# Fitting a helical minibinder to staphostatin B

The site on staphostatin B from Staphylococcus aureus posed a problem of mixed chemistry. Its strands and loops placed hydrophobic side chains among small hydroxyl groups, exposed backbone and charges of both signs. A 94-residue helical minibinder had to cover the greasy patches while compensating polar groups for the water they lost.

Target sequence: MYQLQFINLVYDTTKLTHLEQTNINLFIGNWSNHQLQKSICIRHGDDTSHNQYHILFIDTAHQRIKFSSIDNEEIIYILDYDDTQHILMQTSSKQGIGTSRPIVYERLV

Starting binder sequence: SEEALRRLRRTFLATIITVEQGLEEFELQGSRKYRRIVRRFLRRFERIYRRFERALRRGEDEDEVFRRLQREFKRLFREFKREEEREYERVRAQ

This is the structural model for those sequences.
């Protein structure tokens, strides 16, 4: 039985370059970690979505995004695009205290 | 102030969530020694948090409390990462 986490990314598309939008789109989809029996569903969201996460930073050079939950802004999530089948997720803090080891998620079809 | 106490609590929660994430890492999830390391550091983070919570309740300067908290949390986190890395390398070498 997989635990499903919804991540609805909130950002203003009118203020992003095409490359930035493409970078966000790399992460859109359904991803899983079999050993943890955990899945994440990453979608485009808006301010009416449940489970809102606000994009804080888009690093197009490294295919990385950083975002925070509206429930606790001090928690920072970091996603890295590894390839079409894998992304890496880390947890960190707004105060820069430290960062977790990455968890690998595999794309679900 | 109440806002400072909320910020302190949120900073503490973000830190322990980050530390606990290592319990889900593939190489470390089966290590009992690693679980003990995590538990030990969670207690140390909480003791620091409670100390600064009391400082805020006593009316100590909020900016100074947060500066000291950041310094102590960063130092403790670096110590945790060193122990984490040692255990990771031990497990991987098996």

All structures and binding outcomes here were computed rather than measured. Each trial made one or more swaps in the running best, initially the starting binder.

## 1. E24L and F26P

The binder bearing E24L and F26P was predicted to engage the target far less tightly than the starting design did. Its Leu24, on helix 1, and Pro26, in the following loop, still touched target Leu36 and Gln35, respectively. However, binder Thr18, Gln21 and Glu25 each lost a contact, suggesting that the disturbance spread. Neither swap was kept.

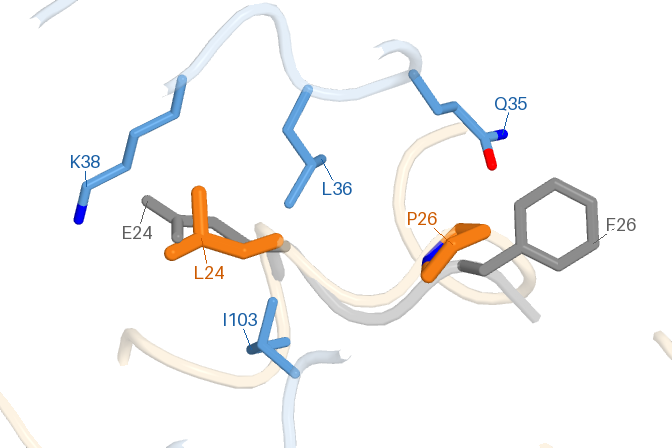
E24L and F26P near target Gln35 and Leu36, with old side chains gray, new ones orange and target residues blue. Each close-up shows one of several predicted models, with close polar atoms joined by dashes; the discussion ignores those that don't recur across predictions.

## 2. T11I, Q21N and E24Q

With T11I, Q21N and E24Q in place on helix 1, predicted binding was about the same as for the running best. Binder Ile11 settled against target Glu74 and Gln95, which threonine had only grazed. Binder Asn21 traded packing against target Ser100 and Ile103 for a hydrogen bond to target Thr91, while binder Gln24 hydrogen-bonded to target Lys38. Gains and losses may have cancelled, and the set was dropped.

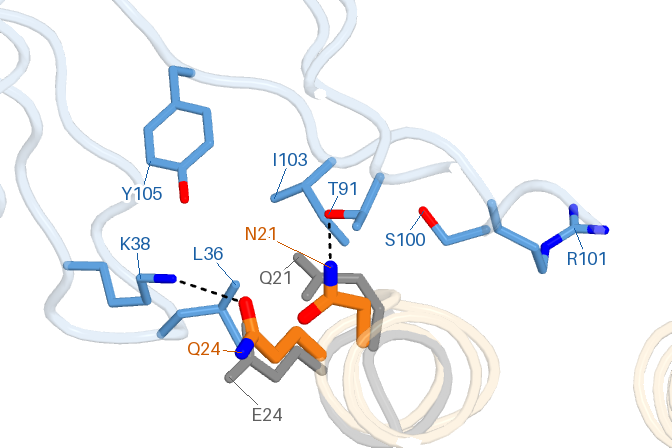
E24Q and Q21N near target Leu36, Lys38, Thr91 and Ile103.

## 3. E2R, T18M and E25N

In terms of predicted binding, E2R with T18M and E25N was a large step backward from the running best, and was discarded. Binder Thr18 had nestled against target Thr91, Thr99 and Ser100, and binder Glu25 against target Arg101, whereas binder Glu2 had no lasting partner. The variant could not be placed reliably, so crowding by the longer methionine was only a conjecture.

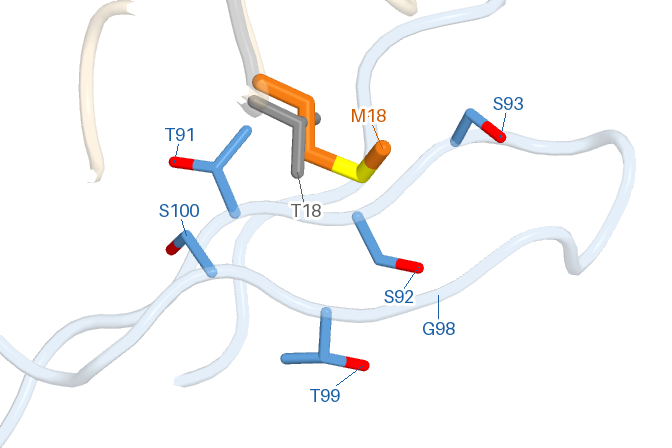
T18M near target Thr91, Thr99 and Ser100.

## 4. R10N, T11I and E25L

The binder bearing R10N, T11I and E25L was predicted to engage the target more tightly than the running best did, and replaced it. Its Asn10, on helix 1, stayed against target Asn72 and Glu74 and added a backbone hydrogen bond to the former. Its Ile11 again met target Glu74 and Gln95. Its loop residue Leu25 took over glutamate's contact with target Arg101, plausibly suiting arginine's hydrocarbon stem. No single swap could be credited.

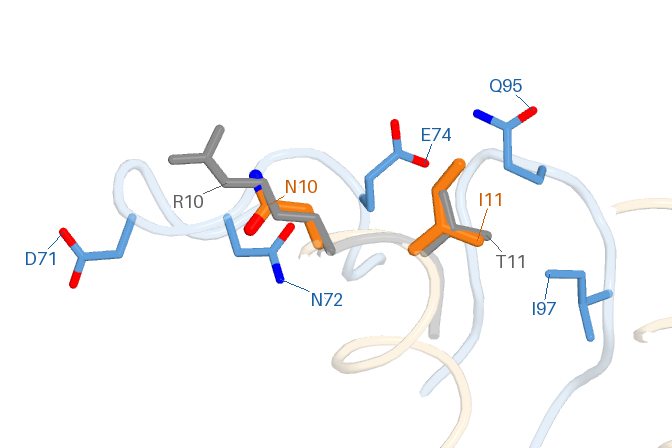
R10N and T11I near target Asn72, Glu74 and Gln95.

## 5. T18Q and Q21L

With T18Q and Q21L in place, modelled binding was far weaker than for the running best. Binder Gln18 reached target Ser92 and the Thr99 backbone but gave up threonine's packing. Binder Leu21 could not reproduce glutamine's hydrogen bond to target Thr91 and scarcely met the surface. The pair probably fitted this hydroxyl-rich patch poorly, and was rejected.

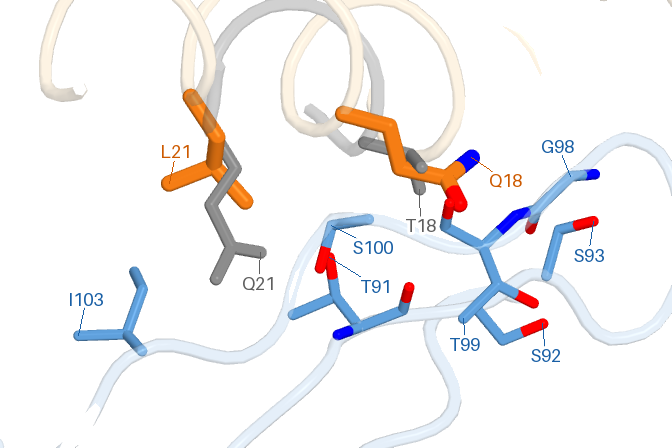
T18Q and Q21L near target Thr91, Ser92, Thr99 and Ser100.

## 6. L13E and E85D

In terms of computed binding, L13E with E85D was an improvement over the running best, and both were carried forward. On helix 1, binder Glu13 hydrogen-bonded to target Asn72, which leucine had merely brushed. On helix 3, the binder's shorter Asp85 preserved the salt bridge to target Arg101. Either the new polar partner or the repositioned charge could have helped.

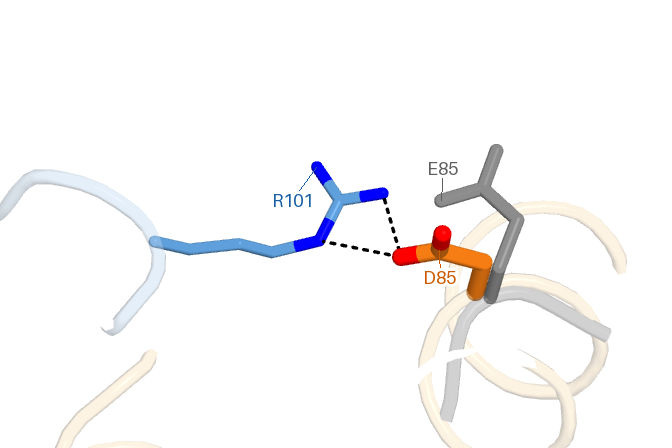
E85D beside target Arg101.

## 7. I17V and E24Y

The binder bearing I17V and E24Y was expected to engage the target less tightly than the running best did, and was set aside. Its smaller Val17, on helix 1, touched target Thr91 instead of Ile75. Its Tyr24 remained against target Leu36 but forfeited the salt bridge that glutamate by then made with target Lys38. Either loss might have outweighed the contacts gained elsewhere.

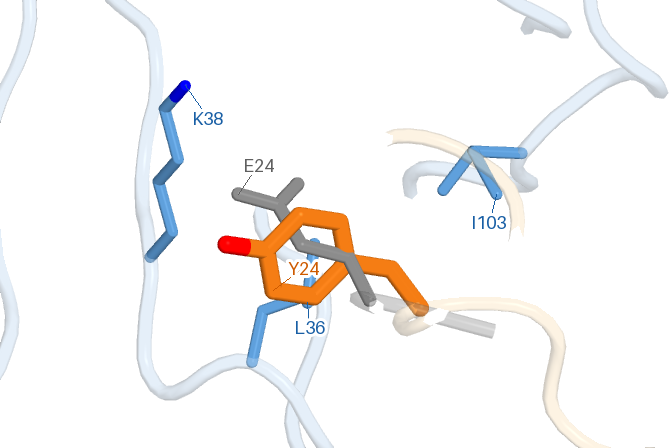
E24Y near target Leu36, Lys38 and Ile103.

## 8. T18Y

With T18Y alone in place, predicted binding was far weaker than for the running best. No trustworthy bound arrangement emerged. Binder Thr18 had fitted against target Thr91, Thr99 and Ser100, where an aromatic ring probably lacked room. Threonine stayed.

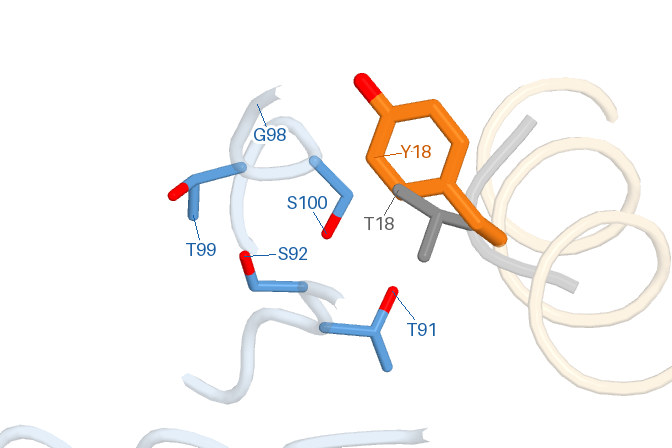
T18Y near target Thr91, Thr99 and Ser100.

## 9. L25W, Q70N and K74I

In terms of modelled binding, L25W with Q70N and K74I was a large step backward from the running best. Binder Trp25 spanned target Arg101 and Ile103. On helix 3, binder Asn70 still hydrogen-bonded to target Gln95, but binder Ile74 lost lysine's contact with target Ile97. Binder Thr18 also left target Thr91 and Thr99, suggesting a shifted fit. None of the swaps was kept.

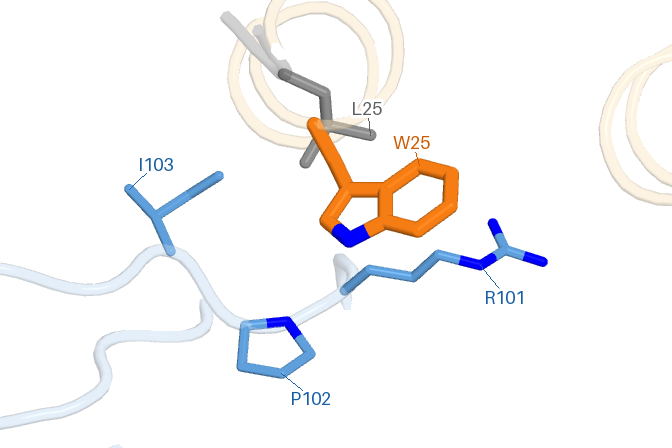
L25W near target Arg101, Pro102 and Ile103.

## 10. K74I and E84D

The binder bearing K74I and E84D was predicted to engage the target far less tightly than the running best did, and was discarded. Its Asp84, on helix 3, gained a salt bridge to target Arg101, but its Ile74 hardly reached target Ile97, and its Thr18 lost its usual packing. Both trials containing K74I had disturbed binder Thr18, hinting that a swap on one helix could unseat another.

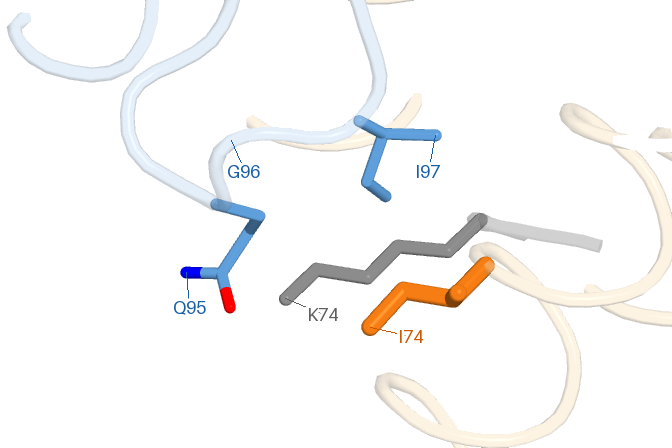
K74I near target Gln95, Gly96 and Ile97.

## 11. F26P

With F26P in place, computed binding was slightly stronger than for the running best, and the swap was adopted. Binder Pro26 kept the contact with target Gln35 and added a hydrogen bond through its backbone, perhaps because the ring restrained the loop. This cast suspicion on E24L in trial 1, although the surrounding sequence had since changed.

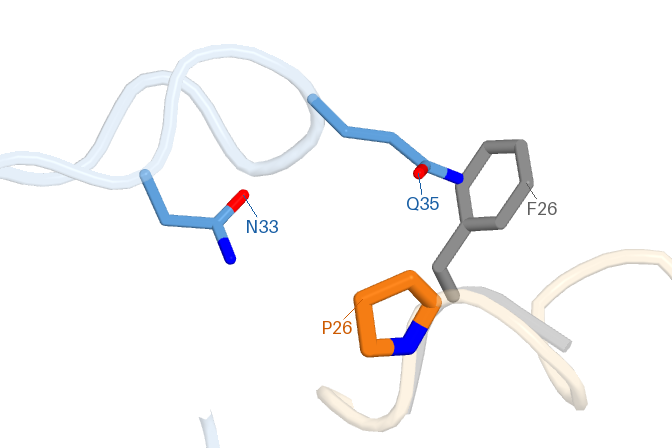
F26P near target Asn33 and Gln35.

## 12. A14S, E24M and K74M

In terms of predicted binding, A14S with E24M and K74M was a large step backward from the running best, and was rejected. Binder Ala14, on helix 1, had sat against target Glu74 and Ile75, where a hydroxyl might have been costly to bury. The methionines replaced the charged partner of target Lys38 and the lysine resting on target Ile97. With the new placement uncertain, contacts could not identify the cause.

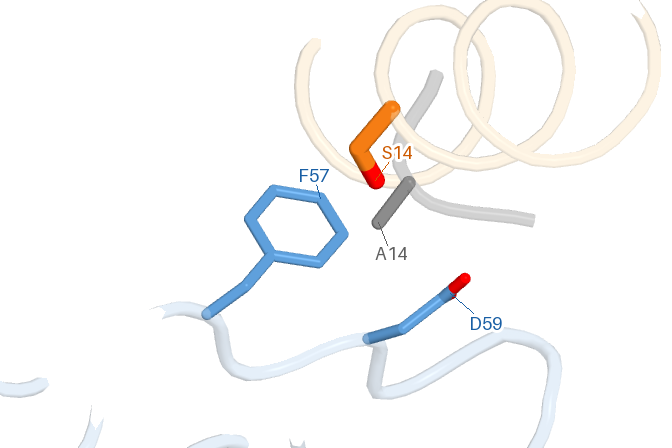
A14S, with the old binder laid onto the new pose and target Phe57 and Asp59 drawn.

## 13. N10R

The binder bearing N10R was expected to engage the target about as tightly as the running best did. Its restored Arg10 touched target Asn72 and Glu74 and retained the backbone hydrogen bond, which evidently did not require asparagine. This suggested that the gain in trial 4 owed more to T11I, E25L or both. Binder Asn10 remained.

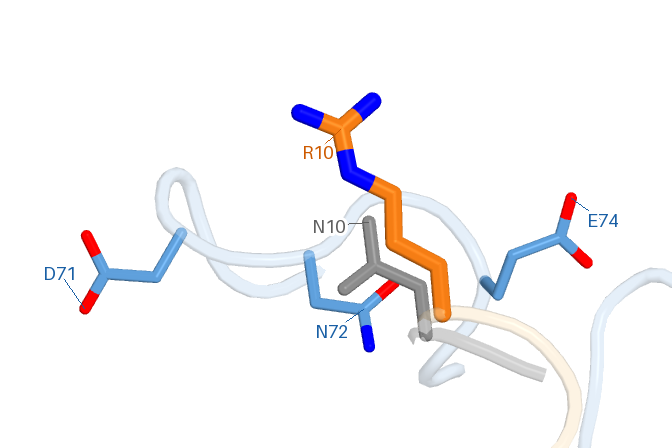
N10R near target Asp71, Asn72 and Glu74.

## 14. Q70N

With Q70N in place, modelled binding was about the same as for the running best, which stayed unchanged. The shorter amide still hydrogen-bonded to the backbone of target Gln95. The setback in trial 9 therefore more likely involved L25W or K74I.

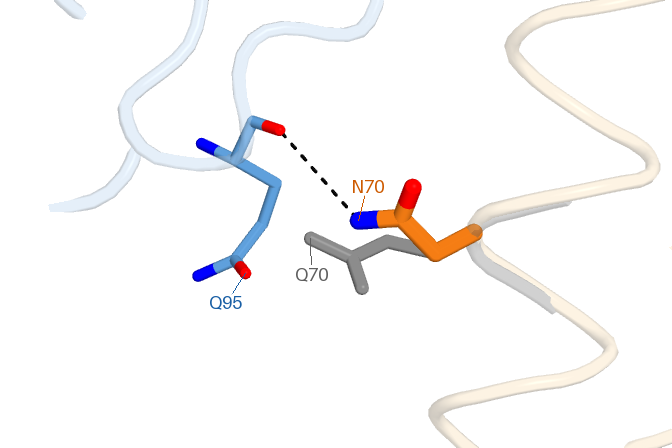
Q70N beside target Gln95.

## 15. T18I, Q21H and V91L

In terms of computed binding, T18I with Q21H and V91L was a step backward from the running best, and was dropped. Binder Ile18 extended threonine's contacts to target Ser92 and Ser93, and binder His21 added hydrogen bonds to target Thr91, Ser100 and the Arg101 backbone. Binder position 91, on helix 3, stayed off the interface. Binder Asn10, Phe77 and Glu84 each lost a contact, so the added bulk may have compromised the wider fit.

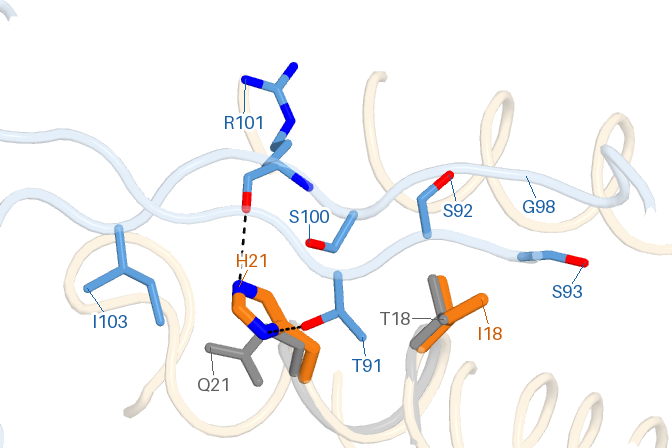
T18I and Q21H near target Thr91, Ser92, Ser93 and Ser100.

## 16. P26T and K74L

The binder bearing P26T and K74L was predicted to engage the target far less tightly than the running best did, and was not kept. Its Thr26 still touched target Gln35 but lacked the backbone hydrogen bond, while its Leu74 maintained contact with target Ile97. These modest changes did not explain so large a loss.

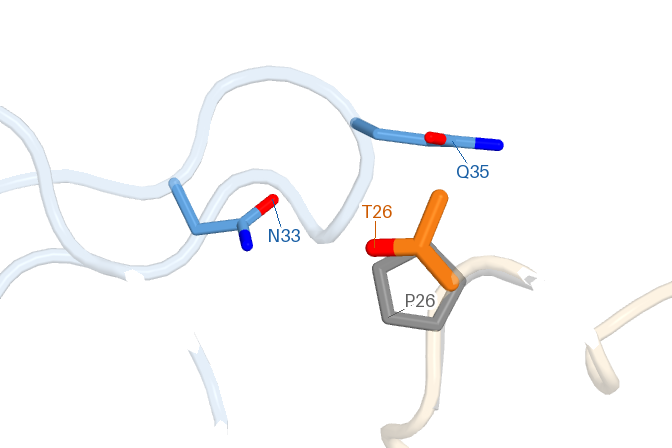
P26T near target Asn33 and Gln35.

## 17. K74H

With K74H in place, predicted binding was about the same as for the running best, so lysine stayed. Binder His74 lay against target Ile97 as lysine had. Every variant with isoleucine, methionine or leucine here had fared badly, suggesting a preference for some polarity, although those swaps were never tested alone.

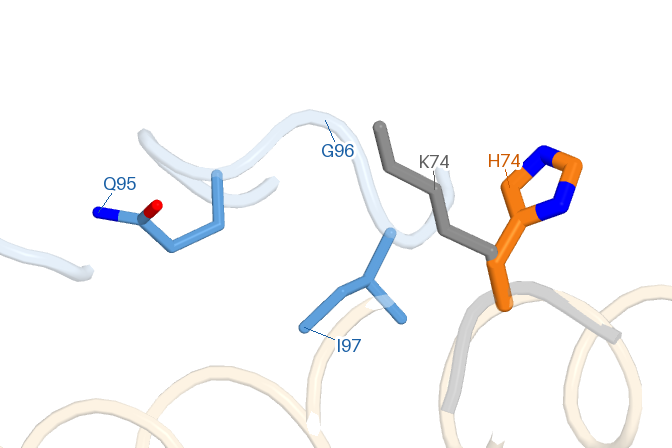
K74H near target Gln95, Gly96 and Ile97.

## The overall best and what the target favored

The best design came from trial 11 and carried R10N, T11I, L13E, E25L, F26P and E85D. Its predicted binding was far stronger than the starting binder's, and its interface was modelled with confidence.

Final binder sequence: SEEALRRLRNIFEATIITVEQGLELPELQGSRKYRRIVRRFLRRFERIYRRFERALRRGEDEDEVFRRLQREFKRLFREFKREEDREYERVRAQ

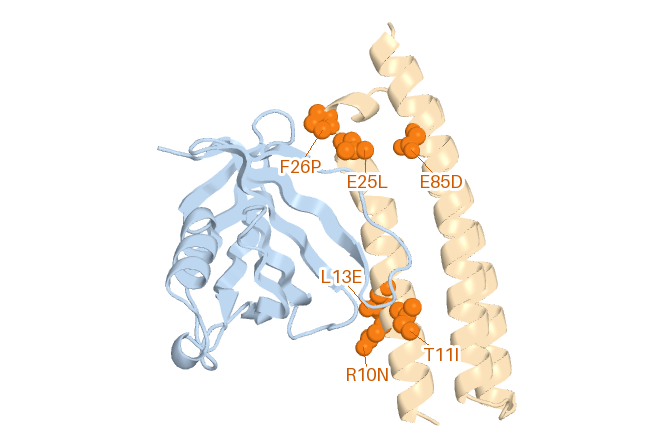
The whole final complex, with the target pale blue, the binder pale orange and side chains that differ from the start as orange spheres.

On binder helix 1, the predictions favored a compact Thr18 against target Thr91, Thr99 and Ser100, with a polar amide at binder position 21. Binder Ala14 and Ile17 supplied nonpolar cover for target Ile75, and binder position 24 did best with glutamate or glutamine facing target Lys38. Binder Ile11 and Glu13 belonged to winning combinations, while position 10 accepted asparagine or arginine.

In the binder's loop, the favored design placed Leu25 against target Arg101 and Pro26 against target Gln35. On helix 3, its Phe73 and Phe77 covered target Ile97, joined by lysine or histidine at binder position 74. Either amide at binder position 70 reached target Gln95, and binder Asp85 and Tyr88 offered target Arg101 a countercharge and an aromatic surface.

The predictions argued most clearly against enlarging binder Thr18. More tentatively, because those swaps came in combinations, they disfavored hydrophobic replacements at binder positions 21, 24 and 74, and new local contacts gained at the expense of the surrounding fit.